Interviewer: The target is an HTH cro/C1-type domain-containing protein, with this sequence: MFVKPNAFMLLREERLKQRLTQRELAKKMGFNSPQRLANIEYGHGNLTLENALIAAKALNVSSSLFISDKVKQYV

The starting nanobody, numbered sequentially along its chain, is: QVQLVESGGGLVQAGGSLRLSCTASGRTSSLKYMAWFRQAPGKERDRVSAIYLKKNGGWYHDSVKGRFTISRDNAKNTVYLQMNSLKPEDTAVYYCAATTSDDWLSESAYQYWGQGTQVTVSS

Co-folded model of the target and the binder:
Amino acid sequence: MFVKPNAFMLLREERLKQRLTQRELAKKMGFNSPQRLANIEYGHGNLTLENALIAAKALNVSSSLFISDKVKQYV
Amino acid sequence: QVQLVESGGGLVQAGGSLRLSCTASGRTSSLKYMAWFRQAPGKERDRVSAIYLKKNGGWYHDSVKGRFTISRDNAKNTVYLQMNSLKPEDTAVYYCAATTSDDWLSESAYQYWGQGTQVTVSS
């Protein structure tokens, strides 16, 4: 289980699709400022697994939007 | 100051594959995103895929997810679009675009554009 390399792009797209400002989403995510969200959305920092899960909950979307699971089957 | 040249378009049967290339030249070090757009006759131009040039991974329009893959080769200043399982509705002129802006979503944020390459998918 890991955060997709492009999750910051998907986060910005989903926020805009829901017509939320960065301030509104940052508040829903429990961030103290919209700048923390802005830095994440611009790719200037890493979107951690914890914050990806918080973002999915705040946006009411599946965590699979931001997070990949790999299931390996060995023969 | 940045020139983009697309290649790799052509005619292919439904279910086939093509790989588009876009090579950037000039002052490329300030570029943040490159993207592929497409425009079918009589339609508006749509963003197909975009890639952040400083990390792996890309964004895909829902209509191409799972079929198209965007990638880059920084040594060649080239971005690729691997198009698999092509459908007649993928027929369009494909444009490479690039921006120095953090805004990769807006078409108007893209400052540099290629001339386009035709992709035609026959049934």

Designer: Every structure and binding outcome here comes from computation, and none from measurement.

Interviewer: What happens with Y52I/W104Q in the nanobody?

Designer: Tyr52 in CDR2 rests against the target's Phe8, and Trp104 in CDR3 against its Met9. The mutant is predicted to be damaging. No reliable binding arrangement emerges, perhaps because two broad rings are taken away from hydrophobic partners at once.

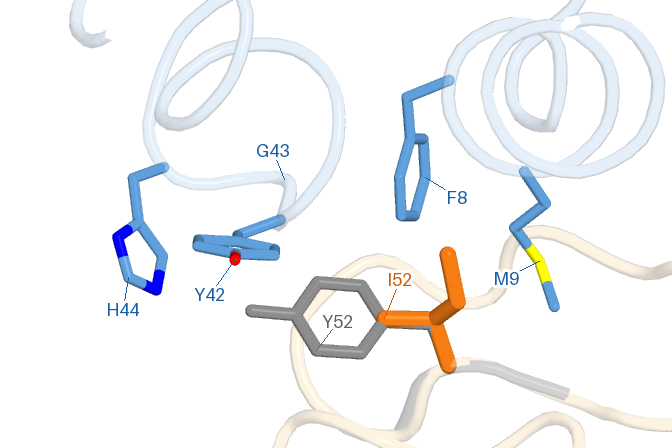
Y52I is overlaid on the parent's pose near Phe8 and Met9, with the old side chain gray, the new one orange and target residues blue. Only one of the repeated predictions is pictured each time, with dashes for its possible hydrogen bonds; some don't hold up in repeat predictions, and the text doesn't count them.

Interviewer: And G57F/W59Y/L105M?

Designer: In CDR2, Gly57 grazes the target's Pro5 and Asn6, while Trp59 contacts Met9 and Glu13 and hydrogen-bonds to the latter. Leu105 in CDR3 lies against Arg12. This combination is predicted to be deleterious, leaving the pose uncertain. Phenylalanine may crowd the loop, or tyrosine may fail to reproduce tryptophan's reach.

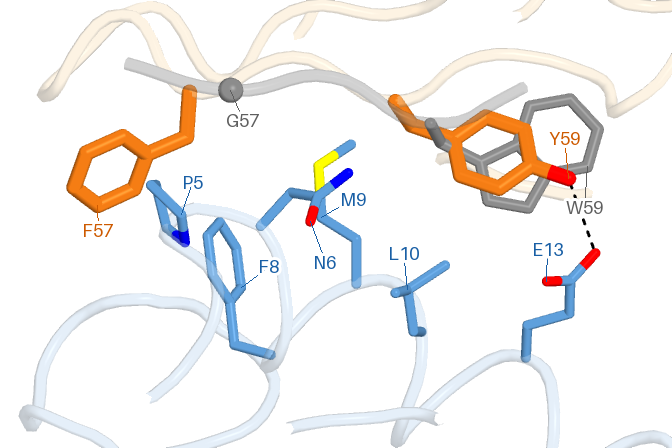
W59Y and G57F are shown near the target's Pro5, Asn6, Met9 and Glu13.

Interviewer: What about Y33N/D102Q?

Designer: Tyr33 in CDR1 touches the target's Met9, and Asp102 in CDR3 touches its Tyr42. The prediction is that the pair is damaging, with no dependable placement on the target. A small, polar asparagine plausibly covers methionine poorly, though the glutamine could also contribute.

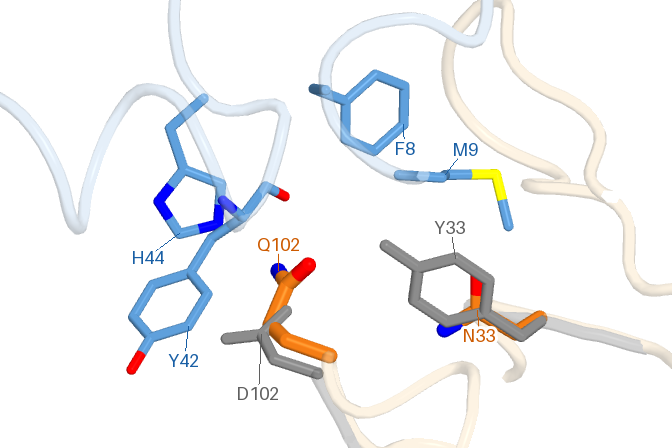
D102Q and Y33N are overlaid on the parent's pose beside the target's Met9 and Tyr42.

Interviewer: How does E107V/Q111D fare?

Designer: Neither Glu107 nor Gln111, both in CDR3, keeps a consistent contact with the target. The replacements are predicted to be neutral. The new residues stay clear of it too, which probably explains the indifference. The starting design remains the parent sequence.

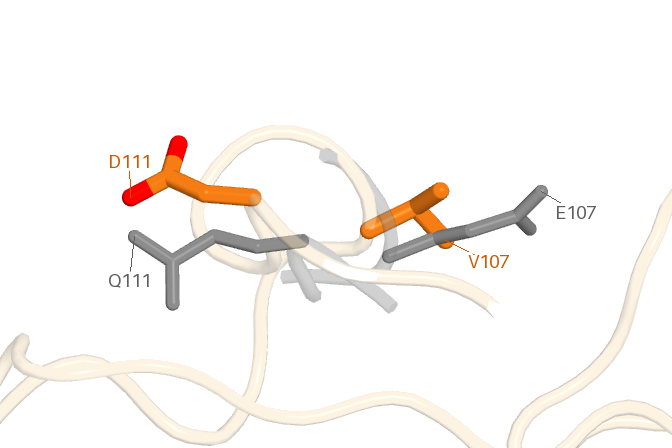
E107V and Q111D are shown with no target residue close enough to draw.

Interviewer: What do K55V/G58Y do in CDR2?

Designer: Lys55 hydrogen-bonds to the backbone of the target's Gly43, and the backbone of Gly58 bonds to Asn6. Together the replacements are predicted to be deleterious, and the docking becomes unreliable. Valine has no side-chain donor to offer, and tyrosine may be too bulky beside Asn6.

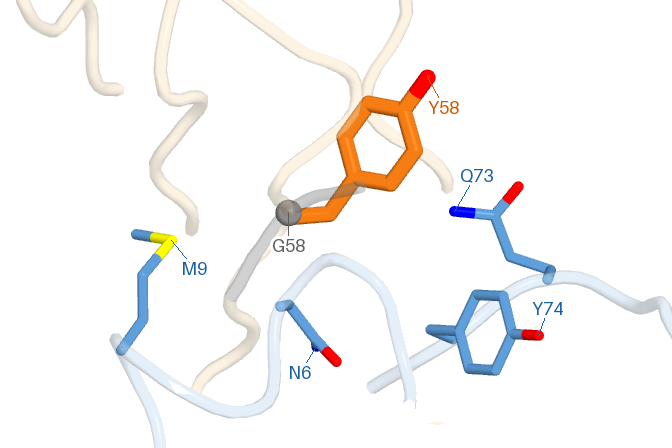
G58Y is shown with the target's Asn6, Met9, Gln73 and Tyr74.

Interviewer: And Y33W/A50L/K55G?

Designer: Tyr33 leans on the target's Met9, Ala50 in CDR2 just brushes it, and Lys55 bonds to Gly43. The mutant is predicted to be damaging and has no trustworthy pose. Two enlarged side chains might overfill the space around Met9, while glycine gives up the reach to Gly43.

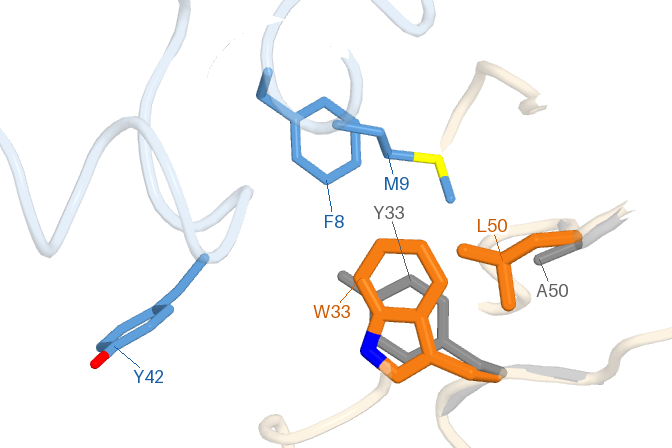
Y33W and A50L are overlaid on the parent's pose near the target's Phe8, Met9 and Tyr42.

Interviewer: What comes of Y52F/N56P/W104M?

Designer: Tyr52 meets the target's Phe8, Asn56 in CDR2 lightly touches Pro5, and Trp104 meets Met9. The set is predicted to be deleterious, again without a settled arrangement. Proline could distort the loop, or methionine could cover too little surface; this mutant cannot separate the three effects.

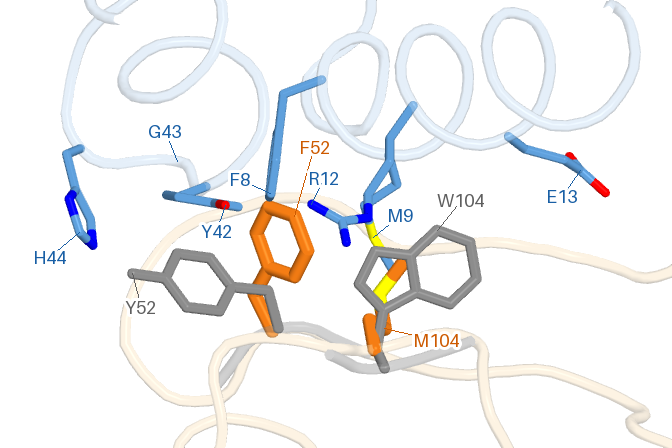
Y52F and W104M are overlaid on the parent's pose near the target's Phe8, Met9 and Tyr42.

Interviewer: How about A50G/D102L?

Designer: Ala50 has only a glancing contact with the target's Met9, and Asp102 sits against Tyr42. These replacements are predicted to be damaging. The pose is too uncertain to supply contacts, so the cause is unclear.

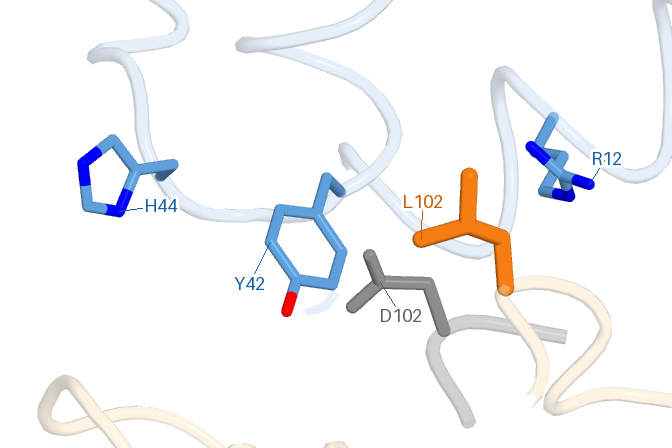
D102L is shown beside the target's Arg12, Tyr42 and His44.

Interviewer: What does G57N/G58T do?

Designer: Gly57 skims the target's Pro5 and Asn6, and Gly58 makes the backbone hydrogen bond to Asn6. The pair is predicted to be advantageous and becomes the parent sequence. Asn57 bonds to the backbone of Pro5 and touches Phe8, while Thr58 preserves the bond to Asn6. The added contacts probably help, and replacing two flexible glycines may steady CDR2.

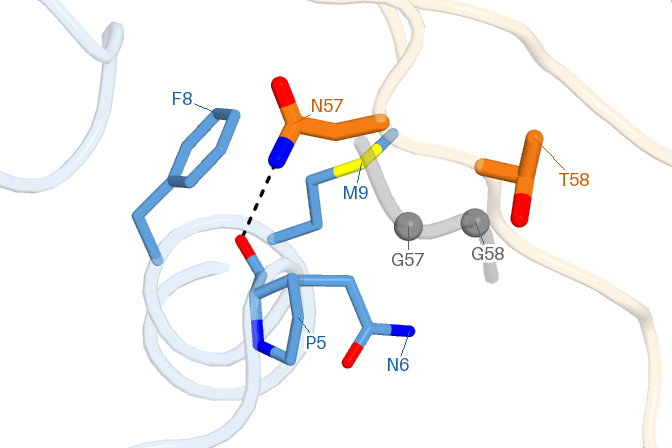
G57N and G58T are shown with the target's Pro5, Asn6, Phe8 and Met9.

Interviewer: And K55R/N57A on that parent?

Designer: Lys55 bonds to the backbone of the target's Gly43, and Asn57 has those contacts with Pro5 and Phe8. This mutant is predicted to be beneficial, so both replacements carry forward. Arg55 lies against Phe8 and Gly43, Ala57 nestles against Asn6 and Phe8, and the nanobody's Tyr33 firms up its contact with Met9. Two hydrogen bonds disappear, suggesting that a close fit around Phe8 outweighs them.

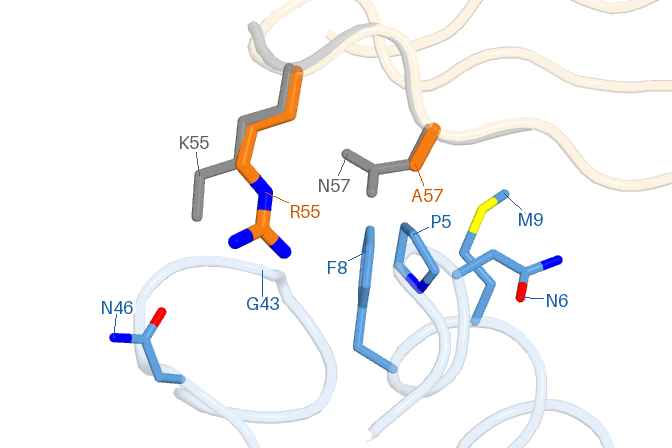
N57A and K55R are shown near the target's Pro5, Asn6, Phe8 and Gly43.

Interviewer: What about W104Q alone?

Designer: Trp104 rests on the target's Met9. Replacing it is predicted to be severely damaging, and no credible pose remains. Here the effect belongs to one position. The likely reason is that polar glutamine cannot match the broad surface an indole ring offers methionine, which may also explain the earlier mutants lacking Trp104.

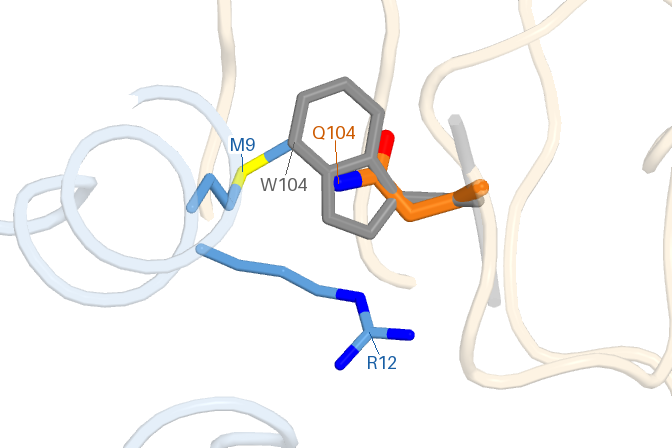
W104Q is shown beside the target's Met9 and Arg12.

Interviewer: And Y52F by itself?

Designer: Tyr52 lies against the target's Phe8. Removing its hydroxyl is predicted to be advantageous, and this becomes the parent sequence. Phe52 touches both Phe8 and Gly43, Arg55 forms a hydrogen bond to the Gly43 backbone, and Leu105 reaches the target's Leu16. The plain ring probably settles closer. The earlier mutant containing Y52F may therefore have suffered from its other replacements, though its parent also differed.

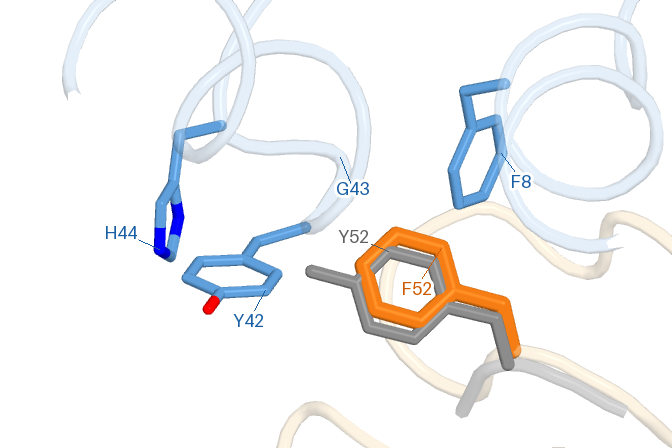
Y52F is shown with the target's Phe8, Tyr42, Gly43 and His44.

Interviewer: What is the effect of A109K?

Designer: Ala109 in CDR3 has no lasting contact with the target. Lysine is predicted to be tolerated, with essentially no change. It finds no partner either, and the parent sequence keeps alanine.

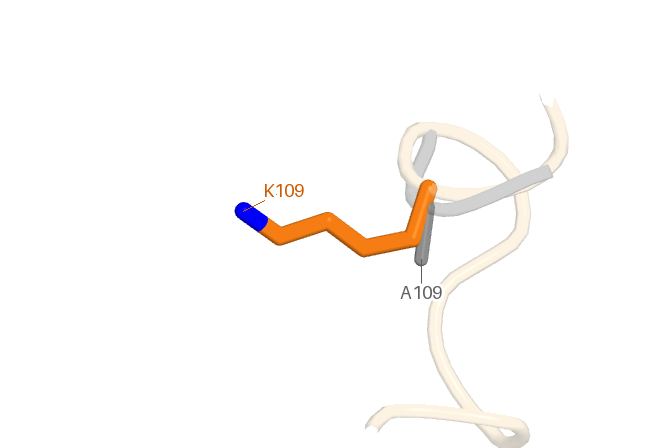
A109K is shown with no target residue within drawing range.

Interviewer: How does R55F/A57Y turn out?

Designer: Arg55 bonds to the backbone of the target's Gly43, and Ala57 fits against Asn6 and Phe8. The prediction is strongly deleterious, with no convincing placement. Phenylalanine cannot donate that hydrogen bond, and tyrosine probably overfills a space that suits alanine or asparagine.

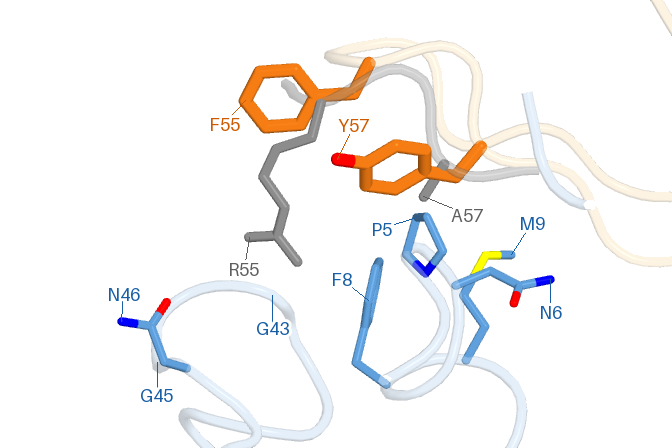
A57Y and R55F are shown near the target's Asn6, Phe8 and Gly43.

Interviewer: And K32R/F52L/D103E?

Designer: Lys32 in CDR1 grazes the target's His44, Phe52 contacts Phe8 and Gly43, and Asp103 in CDR3 brushes Arg12. The trio is predicted to be damaging. Arg32 gains a hydrogen bond to the Tyr42 backbone, Glu103 a salt bridge with Arg12, and Asp102 a bond to His44. However, Leu52 touches only Phe8, and Leu105 loses Arg12 and Leu16. The polar gains apparently do not repay the lost packing.

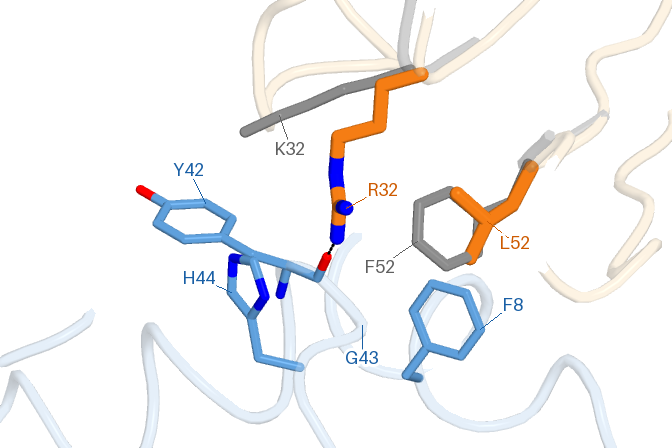
F52L and K32R are shown with the target's Phe8, Tyr42, Gly43 and His44.

Interviewer: What happens with Y33F/F52N/D102E?

Designer: Tyr33 touches the target's Met9, Phe52 spans Phe8 and Gly43, and Asp102 meets Tyr42. This mutant is predicted to be deleterious. Phe33 keeps Met9, Glu102 keeps Tyr42 and adds a hydrogen bond to His44, and Arg55 gains Phe8. Asn52, like leucine before it, retains Phe8 but misses Gly43, so losing the ring is a plausible cause.

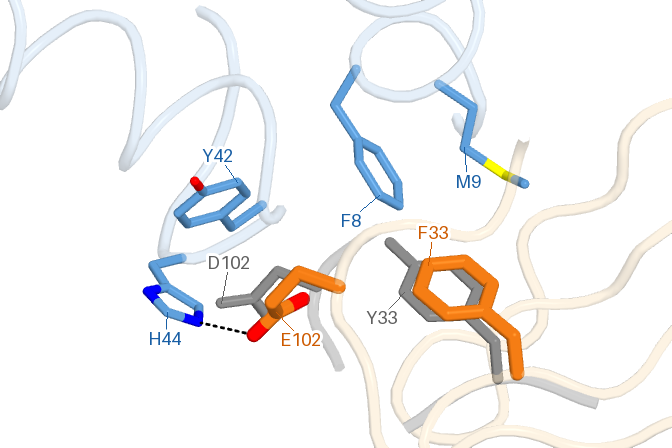
D102E and Y33F are shown near the target's Met9, Tyr42 and His44.

Interviewer: What about Y33I/W59H?

Designer: Both Tyr33 and Trp59 contact the target's Met9, and Trp59 also touches and hydrogen-bonds to Glu13. The pair is predicted to be very damaging. His59 keeps those interactions with a smaller ring, but Ile33 has no stable contact. Phe52 trades Gly43 for Met9, Arg55 gains Phe8, and Asp102 bonds to His44. Thinner aromatic cover over Met9 probably costs more than these shifts recover.

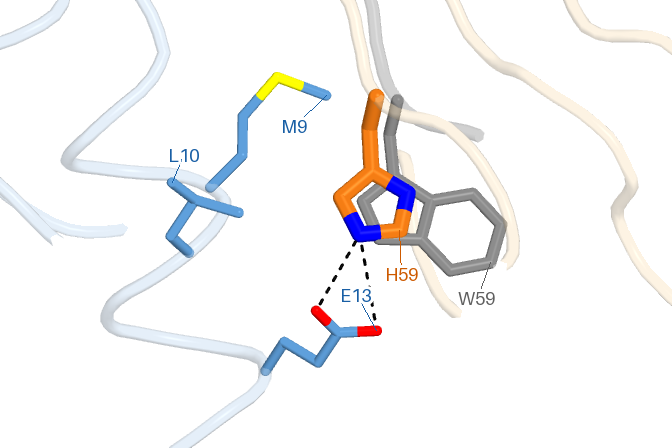
W59H is shown with the target's Met9, Leu10 and Glu13.

Interviewer: And K54P/N56G/D102G?

Designer: In this parent, Lys54 and Asn56 in CDR2 make no sustained target contact, while Asp102 lies against Tyr42. The mutant is predicted to be beneficial and becomes the parent sequence. Pro54 and Gly56 remain off the target, and Gly102 only skims Arg12, Glu41 and Tyr42. Nearby, Asp103 now lies against Arg12, and Trp104 gains Glu13. Glycine may let CDR3 settle closer, while proline and glycine could favor the CDR2 turn, but their contributions are not separated.

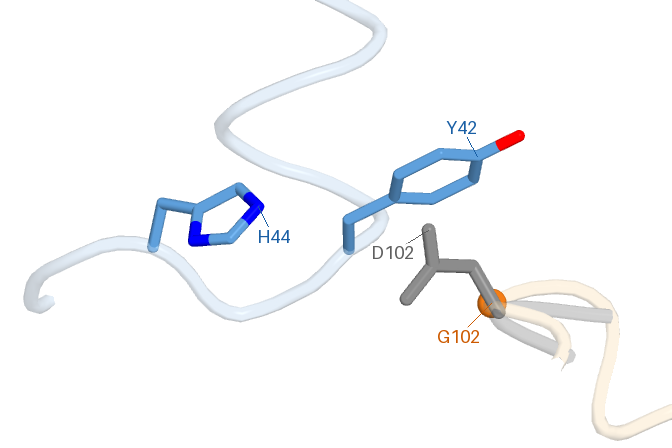
D102G is shown beside the target's Tyr42 and His44.

Interviewer: Which design comes out best overall?

Designer: That one, carrying Y52F/K54P/K55R/N56G/G57A/G58T/D102G. Its predicted binding is far better than that of the start, and its modelled interface is confident. The sequence is: QVQLVESGGGLVQAGGSLRLSCTASGRTSSLKYMAWFRQAPGKERDRVSAIFLPRGATWYHDSVKGRFTISRDNAKNTVYLQMNSLKPEDTAVYYCAATTSGDWLSESAYQYWGQGTQVTVSS

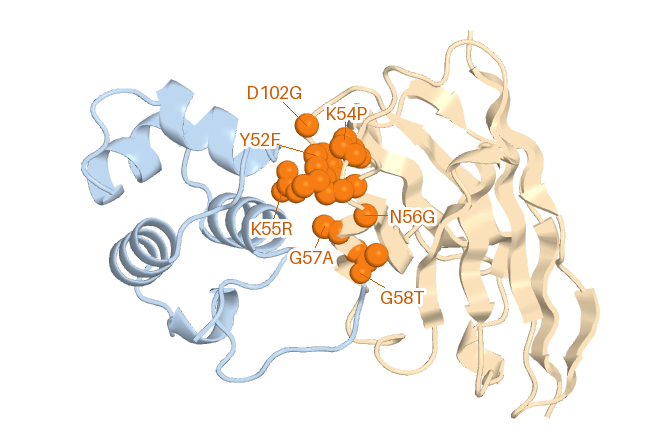
The final complex shows the target in pale blue and the nanobody in pale orange, with side chains that differ from the start as orange spheres.

Interviewer: What does this target want from a binder?

Designer: The predictions favor aromatic cover over its helical Phe8 and Met9. The nanobody's Tyr33, Trp59 and Trp104 surround Met9, with Trp59 also hydrogen-bonding to Glu13, while Phe52 spans Phe8 and Gly43. Single replacements give the clearest support for Trp104 and Phe52.

Along the target's loops, they favor a long hydrogen-bond donor such as Arg55 for the Gly43 backbone, a small Ala57 against Asn6 and Phe8, and Thr58 keeping the backbone bond to Asn6. In CDR3, acidic Asp103 forms a salt bridge with Arg12 and Leu105 lies against Glu13, with glycine at 102 possibly making room.

They disfavor shrinking the aromatic residues, placing bulky rings at 57 or 58, and trading packing for extra polar contacts, although most of that evidence comes from combined replacements. The changes tried at 107, 109 and 111, away from the interface, make no appreciable difference to predicted binding.